# Fitting a nanobody to a Chryseobacterium DUF4129 protein

A helical tyrosine, set between acidic side chains and other aromatic rings, marks this site on a DUF4129 domain-containing protein from Chryseobacterium. The binder is a nanobody. All structures and outcomes here come from computation, not measurement.

Target, possibly one domain of the protein: MKFEKSGDFRSAVRYQFLFVLKKLSDKKLITWNPEKTNKDYVAELQTSHLKNAFYDLSYIFDYVWYGEFTIDEESYIKFKNQYQSFKA

Starting nanobody: QVQLVESGGGLVQAGGSLRLSCAASRRTDSLKIAAWFRQAPGKEREFVAKILLKFDVATYGDSVKGRFTISRDKGKNTVYLQMDSLKPEDTAVYYCAAGDNYPLGNYPSEYDYWGQGTQVTVSS

Predicted structure:
Amino acid sequence: MKFEKSGDFRSAVRYQFLFVLKKLSDKKLITWNPEKTNKDYVAELQTSHLKNAFYDLSYIFDYVWYGEFTIDEESYIKFKNQYQSFKA
Amino acid sequence: QVQLVESGGGLVQAGGSLRLSCAASRRTDSLKIAAWFRQAPGKEREFVAKILLKFDVATYGDSVKGRFTISRDKGKNTVYLQMDSLKPEDTAVYYCAAGDNYPLGNYPSEYDYWGQGTQVTVSS
């Protein structure tokens, strides 16, 4: 991914999170809406497993995107692995 | 209920090292966060380090960054604080903390479970 190679891990995490939302929406597990919060999406998910998994991924996004700090590559790889292991 | 027990504190000379341990005494599969705080006499509890347990990602307070390392033993439900290049200003009671939810900040009120603390004394 271009952001990963440039060291823009903040944008890379955003892409990973948006891809999770797309997968959930494509499977009709959520209805995507720009006015919804991550809490709204947790409430729409039917199983505790999906609720817990999505809660973790949404926290990573909030932590990285709304924080005013730079994540290093080691931390990014650990976050990426969590996003890539997500199964809907 | 989760009980946390710290160990590994003691007296050490400046420049020395110590490793603190924090063991959880009962099963909980929902812990999200573990952290170390410290409190010197007459001061408020100060954030030292935290680890996002599922992700194995660590964050440090500015005063210890580069000298301290938080880690966990995935098989033993134990969290460590490796303290290197210790200074007299690191003298404090060190508390282990943990939580069932992710904190947004580094404040003591955001953590659900606390140990009783272990004394670390660094002599000059």

Numbering runs sequentially along each chain, without an antibody scheme. That tyrosine is the target's Y59. Replacements are always in the binder, and each candidate is compared with the template, the best design so far.

## Y102->F

In CDR3, Y102 lies against target Y55, D56 and Y59 and hydrogen-bonds to that aspartate. What does removing its hydroxyl do?

The ranking is essentially unchanged, and the template stays. F102 keeps both tyrosine contacts but loses target D56, suggesting that the hydrogen bond contributes little.

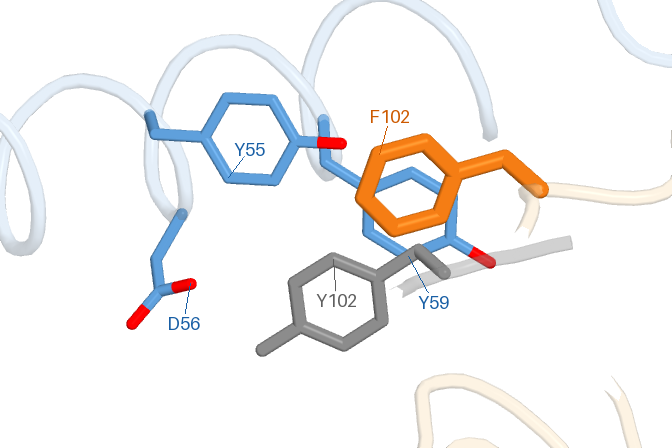
Y102->F beside target Y55, D56 and Y59, with the old side chain gray, the new one orange and target residues blue. Dashes in these pictures mark polar contacts in a single prediction; only those that persist from model to model count as bonds in the text.

## P103->E

The backbone of CDR3's P103 hydrogen-bonds to target Y59. How does glutamate fare here?

It brings a large predicted loss, and no reliable pose emerges. An added negative charge may suit this partly acidic surface poorly.

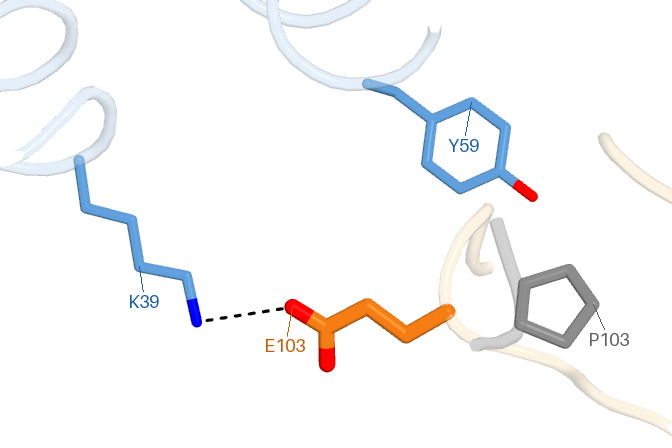
P103->E with target K39 and Y59.

## K54->H + V57->M

In CDR2, K54 forms a salt bridge with target D56 and touches Q82, while V57 rests on target S75, K78 and F79. What follows from histidine and methionine?

The candidate ranks worse, with an uncertain pose. Mostly neutral histidine would give up the salt bridge, and methionine may be too long, but their effects cannot be separated.

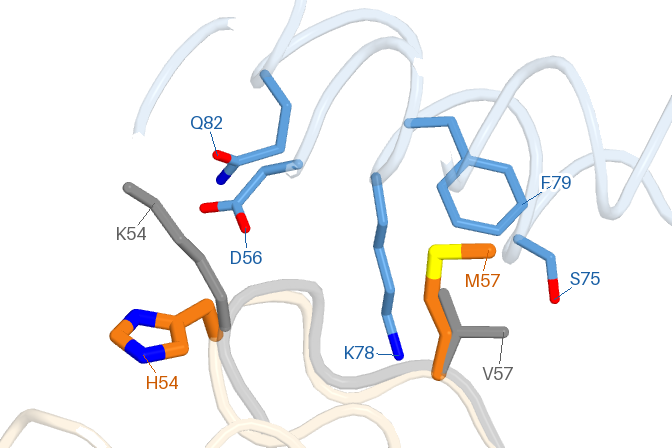
K54->H + V57->M laid onto the template's pose, with target D56, S75, K78, F79 and Q82.

## Y102->K

Y102 still covers target Y55, D56 and Y59. What if a flexible, positive chain replaces the ring?

The modelled interaction gets stronger, and this becomes the template. K102 only grazes target Y59, but binder K32, I33 and P103 gain packing on target Y59, Y63 and D62, respectively. Salt bridges from binder K32 and D56 disappear. Removing the ring may let the loops settle differently.

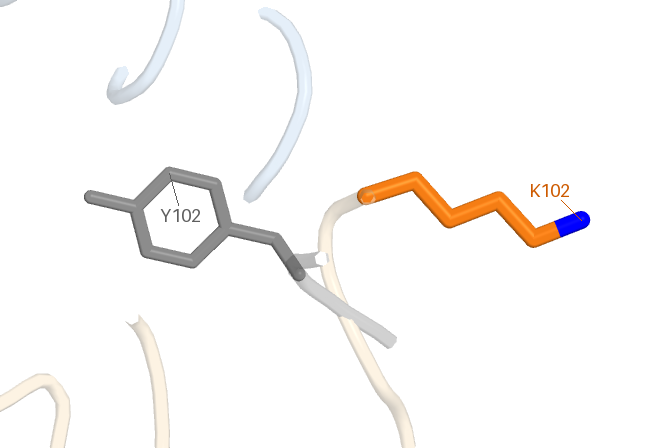
Y102->K, with the old binder laid onto the new pose and no target residue near enough to draw.

## N101->G + K102->Y

Binder N101 and K102 each just brush target Y59. What happens with glycine beside a restored tyrosine?

The pair is computed to be unfavorable. Y102 meets target Y55 and Y59 again, G101 makes no lasting contact, and binder I33 leaves target Y63. This fits the ring hindering neighboring contacts, though glycine's flexibility could also matter.

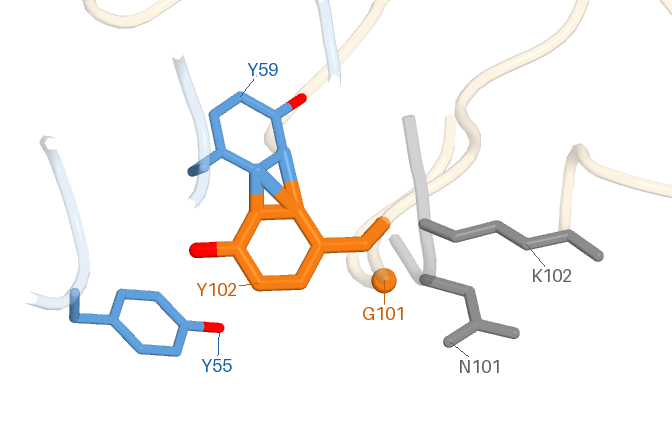
N101->G + K102->Y with target Y55 and Y59.

## I33->L

CDR1's I33 sits against target Y63. Does its isomer leucine behave differently?

It does, and ranks worse. L33 loses that packing and scarcely reaches target Y59, while binder F55 trades target D56 for F79. Side-chain branching probably affects how this loop sits.

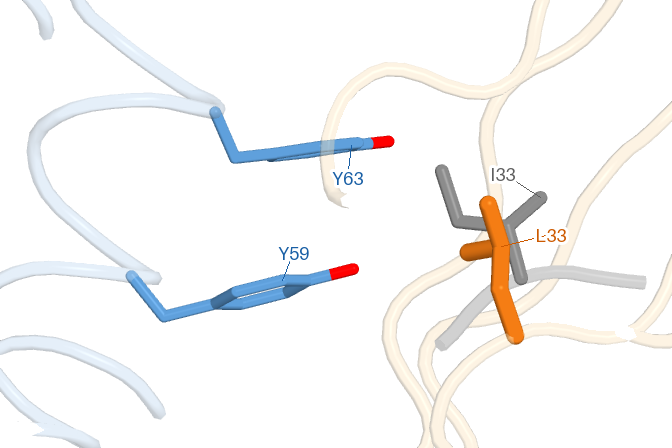
I33->L with target Y59 and Y63.

## I33->M + F55->L

I33 contacts target Y63, and CDR2's F55 contacts target D56, I60 and Q82. How do two aliphatic replacements compare?

The modelled interaction weakens. M33 keeps its partner; L55 touches target I60, F79 and Q82, with a backbone hydrogen bond to K78. Binder P103 loses target D62 and Y63, so the cost may lie partly in CDR3's placement.

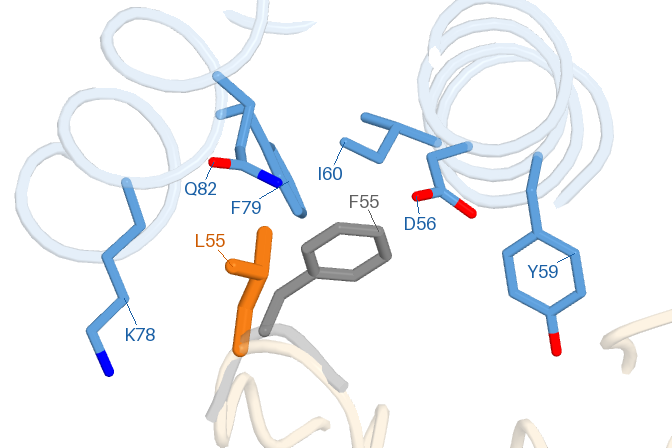
F55->L with target D56, Y59, I60, K78, F79 and Q82.

## L52->I + P103->F

CDR2's L52 nestles among target Y59, Y63 and F79, while P103 meets target Y59, D62 and Y63. What do altered branching and a larger ring do?

The candidate ranks far worse and has no dependable pose. Either replacement could crowd the target's tyrosines.

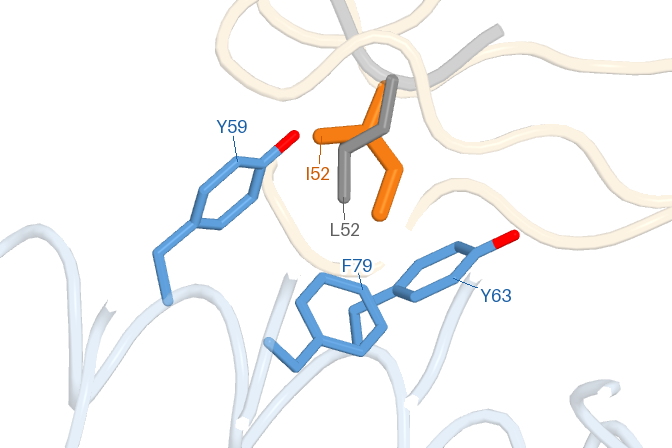
L52->I with target Y59, Y63 and F79.

## K54->R

K54 lies against target D56 and forms a salt bridge with it. How does arginine compare?

The result is a predicted loss. R54 keeps both interactions, so the contacts leave the difference unexplained.

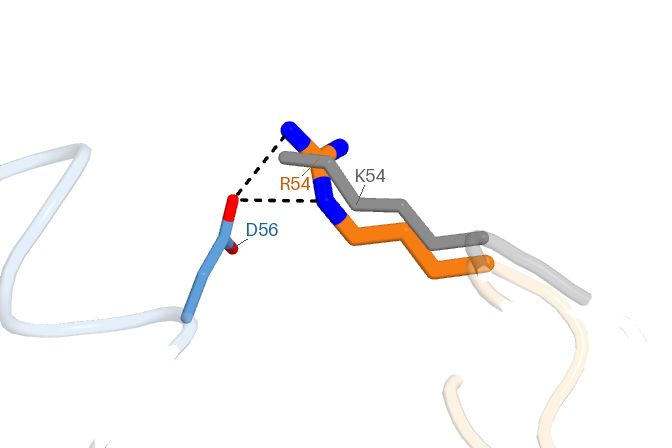
K54->R with target D56.

## F55->Y + K102->W

F55 touches target D56, I60 and Q82, whereas K102 hardly reaches target Y59. What comes of enlarging both?

The pair is computed to be strongly unfavorable, with no trustworthy pose. A hydroxyl near nonpolar side chains could be costly, as could bulk at position 102.

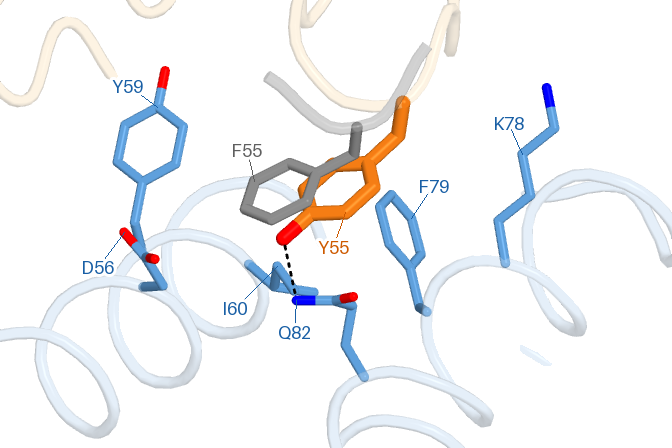
F55->Y with target D56, Y59, I60, K78, F79 and Q82.

## I33->L + F55->H

I33 leans on target Y63, and F55 on target D56, I60 and Q82. What if leucine accompanies a smaller, polar ring?

This candidate ranks worse. L33 retains its partner. H55 contacts target I60 and F79 and hydrogen-bonds to Q82 and, through its backbone, K78, but binder K54, V57 and P103 lose some packing. Since I33->L alone also ranks worse, histidine's share is unclear.

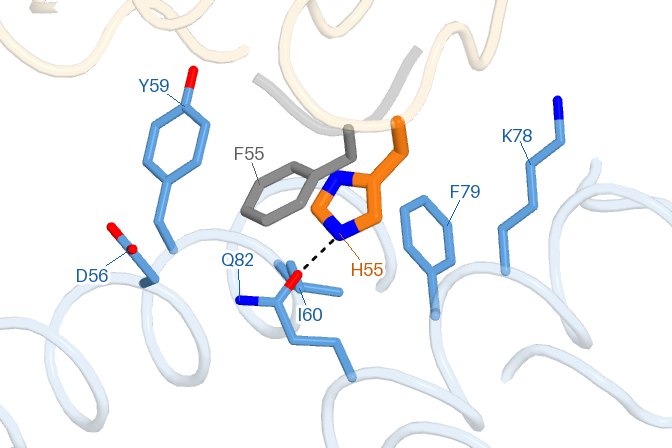
F55->H with target D56, Y59, I60, K78, F79 and Q82.

## F55->W + P103->V

F55 meets target D56, I60 and Q82; P103 meets target Y59, D62 and Y63. What do tryptophan and valine change?

They bring a large predicted gain and form the new template. W55 spans target D56, Y59, I60, F79 and Q82, hydrogen-bonding to the glutamine. V103's backbone bonds to target Y59, and binder L104 gains target Y59 and D62. The broad indole may fill the space between helices while valine lets CDR3 adjust, but neither is tested alone.

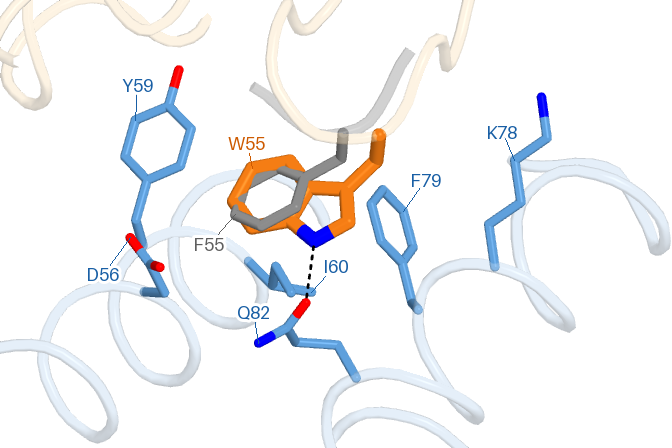
F55->W with target D56, Y59, I60, K78, F79 and Q82.

## A58->Q + Y107->N

CDR2's A58 has no persistent target contact, while CDR3's Y107 packs against and hydrogen-bonds to target E68. How do two amides fare?

The candidate ranks better and takes over as template. Q58 and N107 only skim target F69 and E68, respectively, but binder N106 now touches E68 and bonds to it through its backbone. The benefit may be indirect, with CDR3 repositioned along the target's loop.

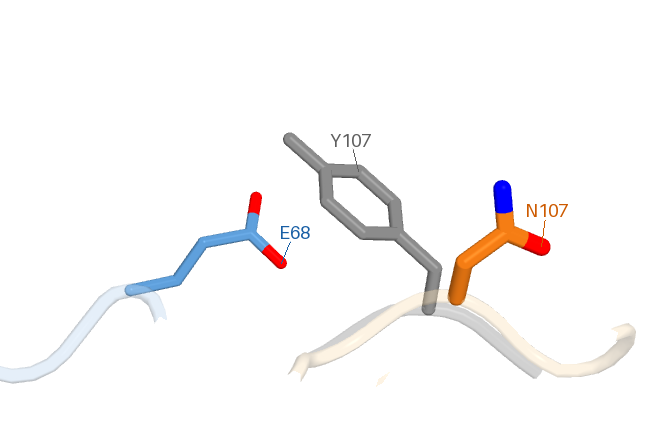
Y107->N with target E68.

## N101->E + G105->S

In CDR3, N101 rests on target Y59, and G105 lightly touches target G67 and E68. What follows from adding a carboxylate and a hydroxyl?

The modelled interaction gets weaker. E101 adds a hydrogen bond to target Y55, and S105 packs against E68. However, binder T59 and N106 lose their hydrogen bonds to target Y63 and E68, which may outweigh the additions.

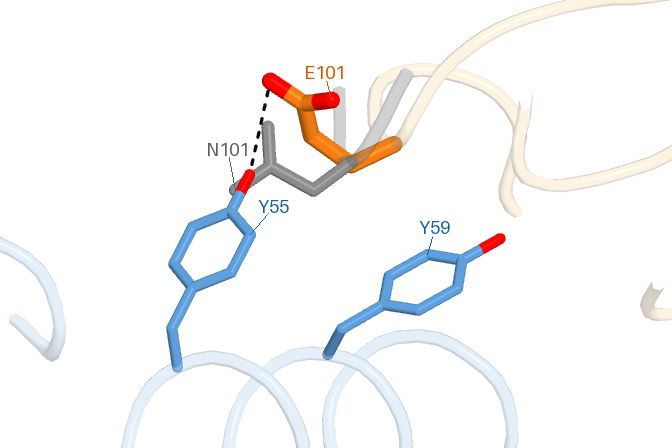
N101->E with target Y55 and Y59.

## W55->F + V103->P

W55 contacts target D56, Y59, I60, F79 and Q82, and V103's backbone bonds to target Y59. What does restoring the original residues do now?

The ranking falls sharply. F55 lacks the packing on target Y59 and F79 and the hydrogen bond to Q82. P103 touches target D62 and Y63 but lacks valine's backbone bond. This supports the tryptophan and valine pair without dividing the credit.

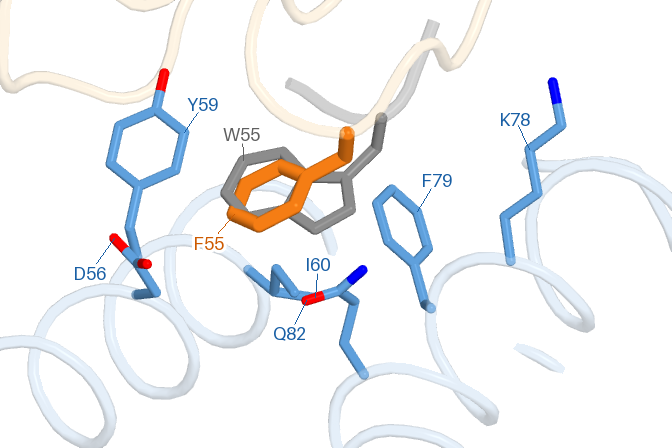
W55->F with target D56, Y59, I60, K78, F79 and Q82.

## V57->K

V57 sits among target F69, S75 and F79. How does lysine fit this spot?

The predicted loss is large. K57 keeps only target S75, and binder N106 releases target E68. A long, charged chain probably matches the two phenyl rings poorly.

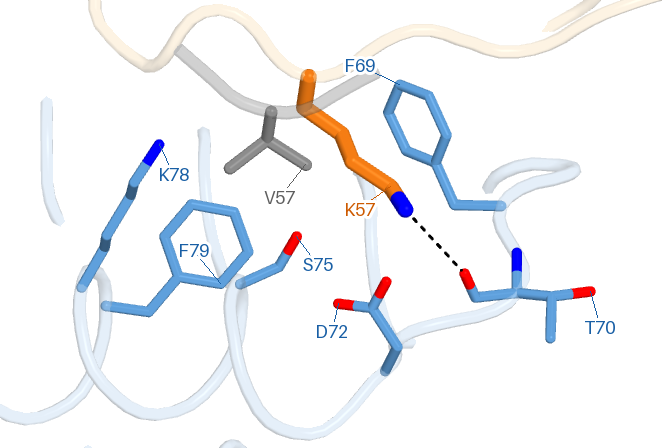
V57->K with target F69, T70, D72, S75, K78 and F79.

## L52->F

L52 is surrounded by target Y59, Y63 and F79. What happens when another ring joins them?

The modelled interaction becomes much weaker. F52 keeps the same partners, but binder T59 loses its hydrogen bond to target Y63. The extra bulk may displace its neighbors.

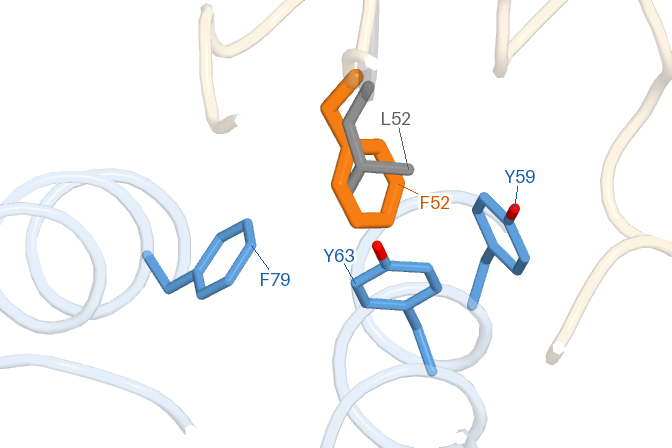
L52->F with target Y59, Y63 and F79.

## I33->M + W55->Y

I33 now only grazes target Y59 and Y63, while W55 covers target D56, Y59, I60 and F79 and bonds to Q82. How do methionine and tyrosine compare?

They are computed to be highly unfavorable. M33 gains packing on target Y63. Y55 in the binder retains target I60, F79 and Q82 but loses D56, Y59 and the hydrogen bond, and binder K32's salt bridge disappears. Reduced coverage is a plausible cause, though methionine may contribute.

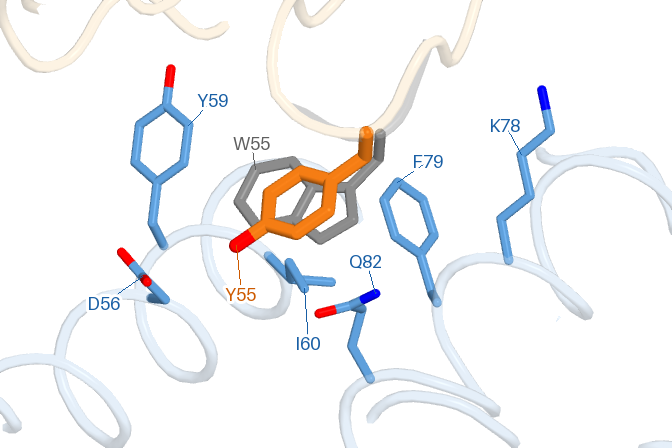
W55->Y with target D56, Y59, I60, K78, F79 and Q82.

## The resulting design

The best design carries F55->W + A58->Q + Y102->K + P103->V + Y107->N. It ranks far better than the start, with a confidently predicted interface.

Final nanobody: QVQLVESGGGLVQAGGSLRLSCAASRRTDSLKIAAWFRQAPGKEREFVAKILLKWDVQTYGDSVKGRFTISRDKGKNTVYLQMDSLKPEDTAVYYCAAGDNKVLGNNPSEYDYWGQGTQVTVSS

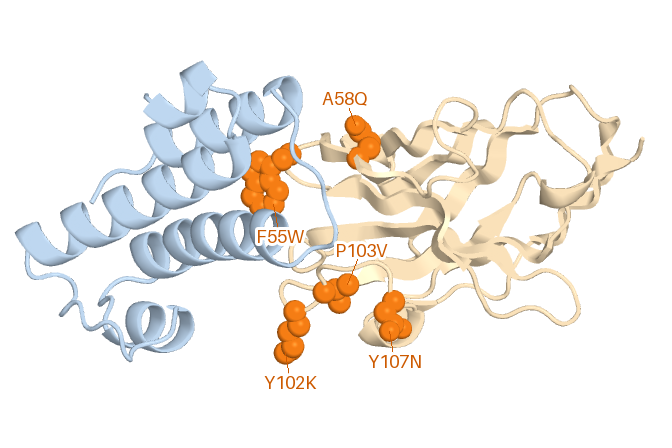
The final complex, with the target pale blue, the binder pale orange and side chains that differ from the start as orange spheres.

## What this target wants from a binder

The predictions favor a closely fitted nonpolar center over target Y59, I60, Y63, F69 and F79. In the binder, that means leucine at 52, compact valine at 57, and tryptophan at 55, whose indole can also hydrogen-bond to target Q82. Tryptophan is favored together with V103, beside L104's packing on the target's tyrosines.

Around this center, the modelled interface pairs binder K32 and K54 with target D56. Binder T59 hydrogen-bonds to target Y63, and the backbones of binder D56, V103 and N106 bond to target K78, Y59 and E68, respectively. Lysine at 102, and Q58 with N107, are favored despite little direct contact.

The predictions argue against phenylalanine at 52, lysine at 57, glutamate at 103, arginine at 54 and leucine at 33. Smaller replacements for the ring at 55 also rank worse, though only tested in pairs. Throughout, they favor side chains that preserve their neighbors' contacts over those that merely add their own.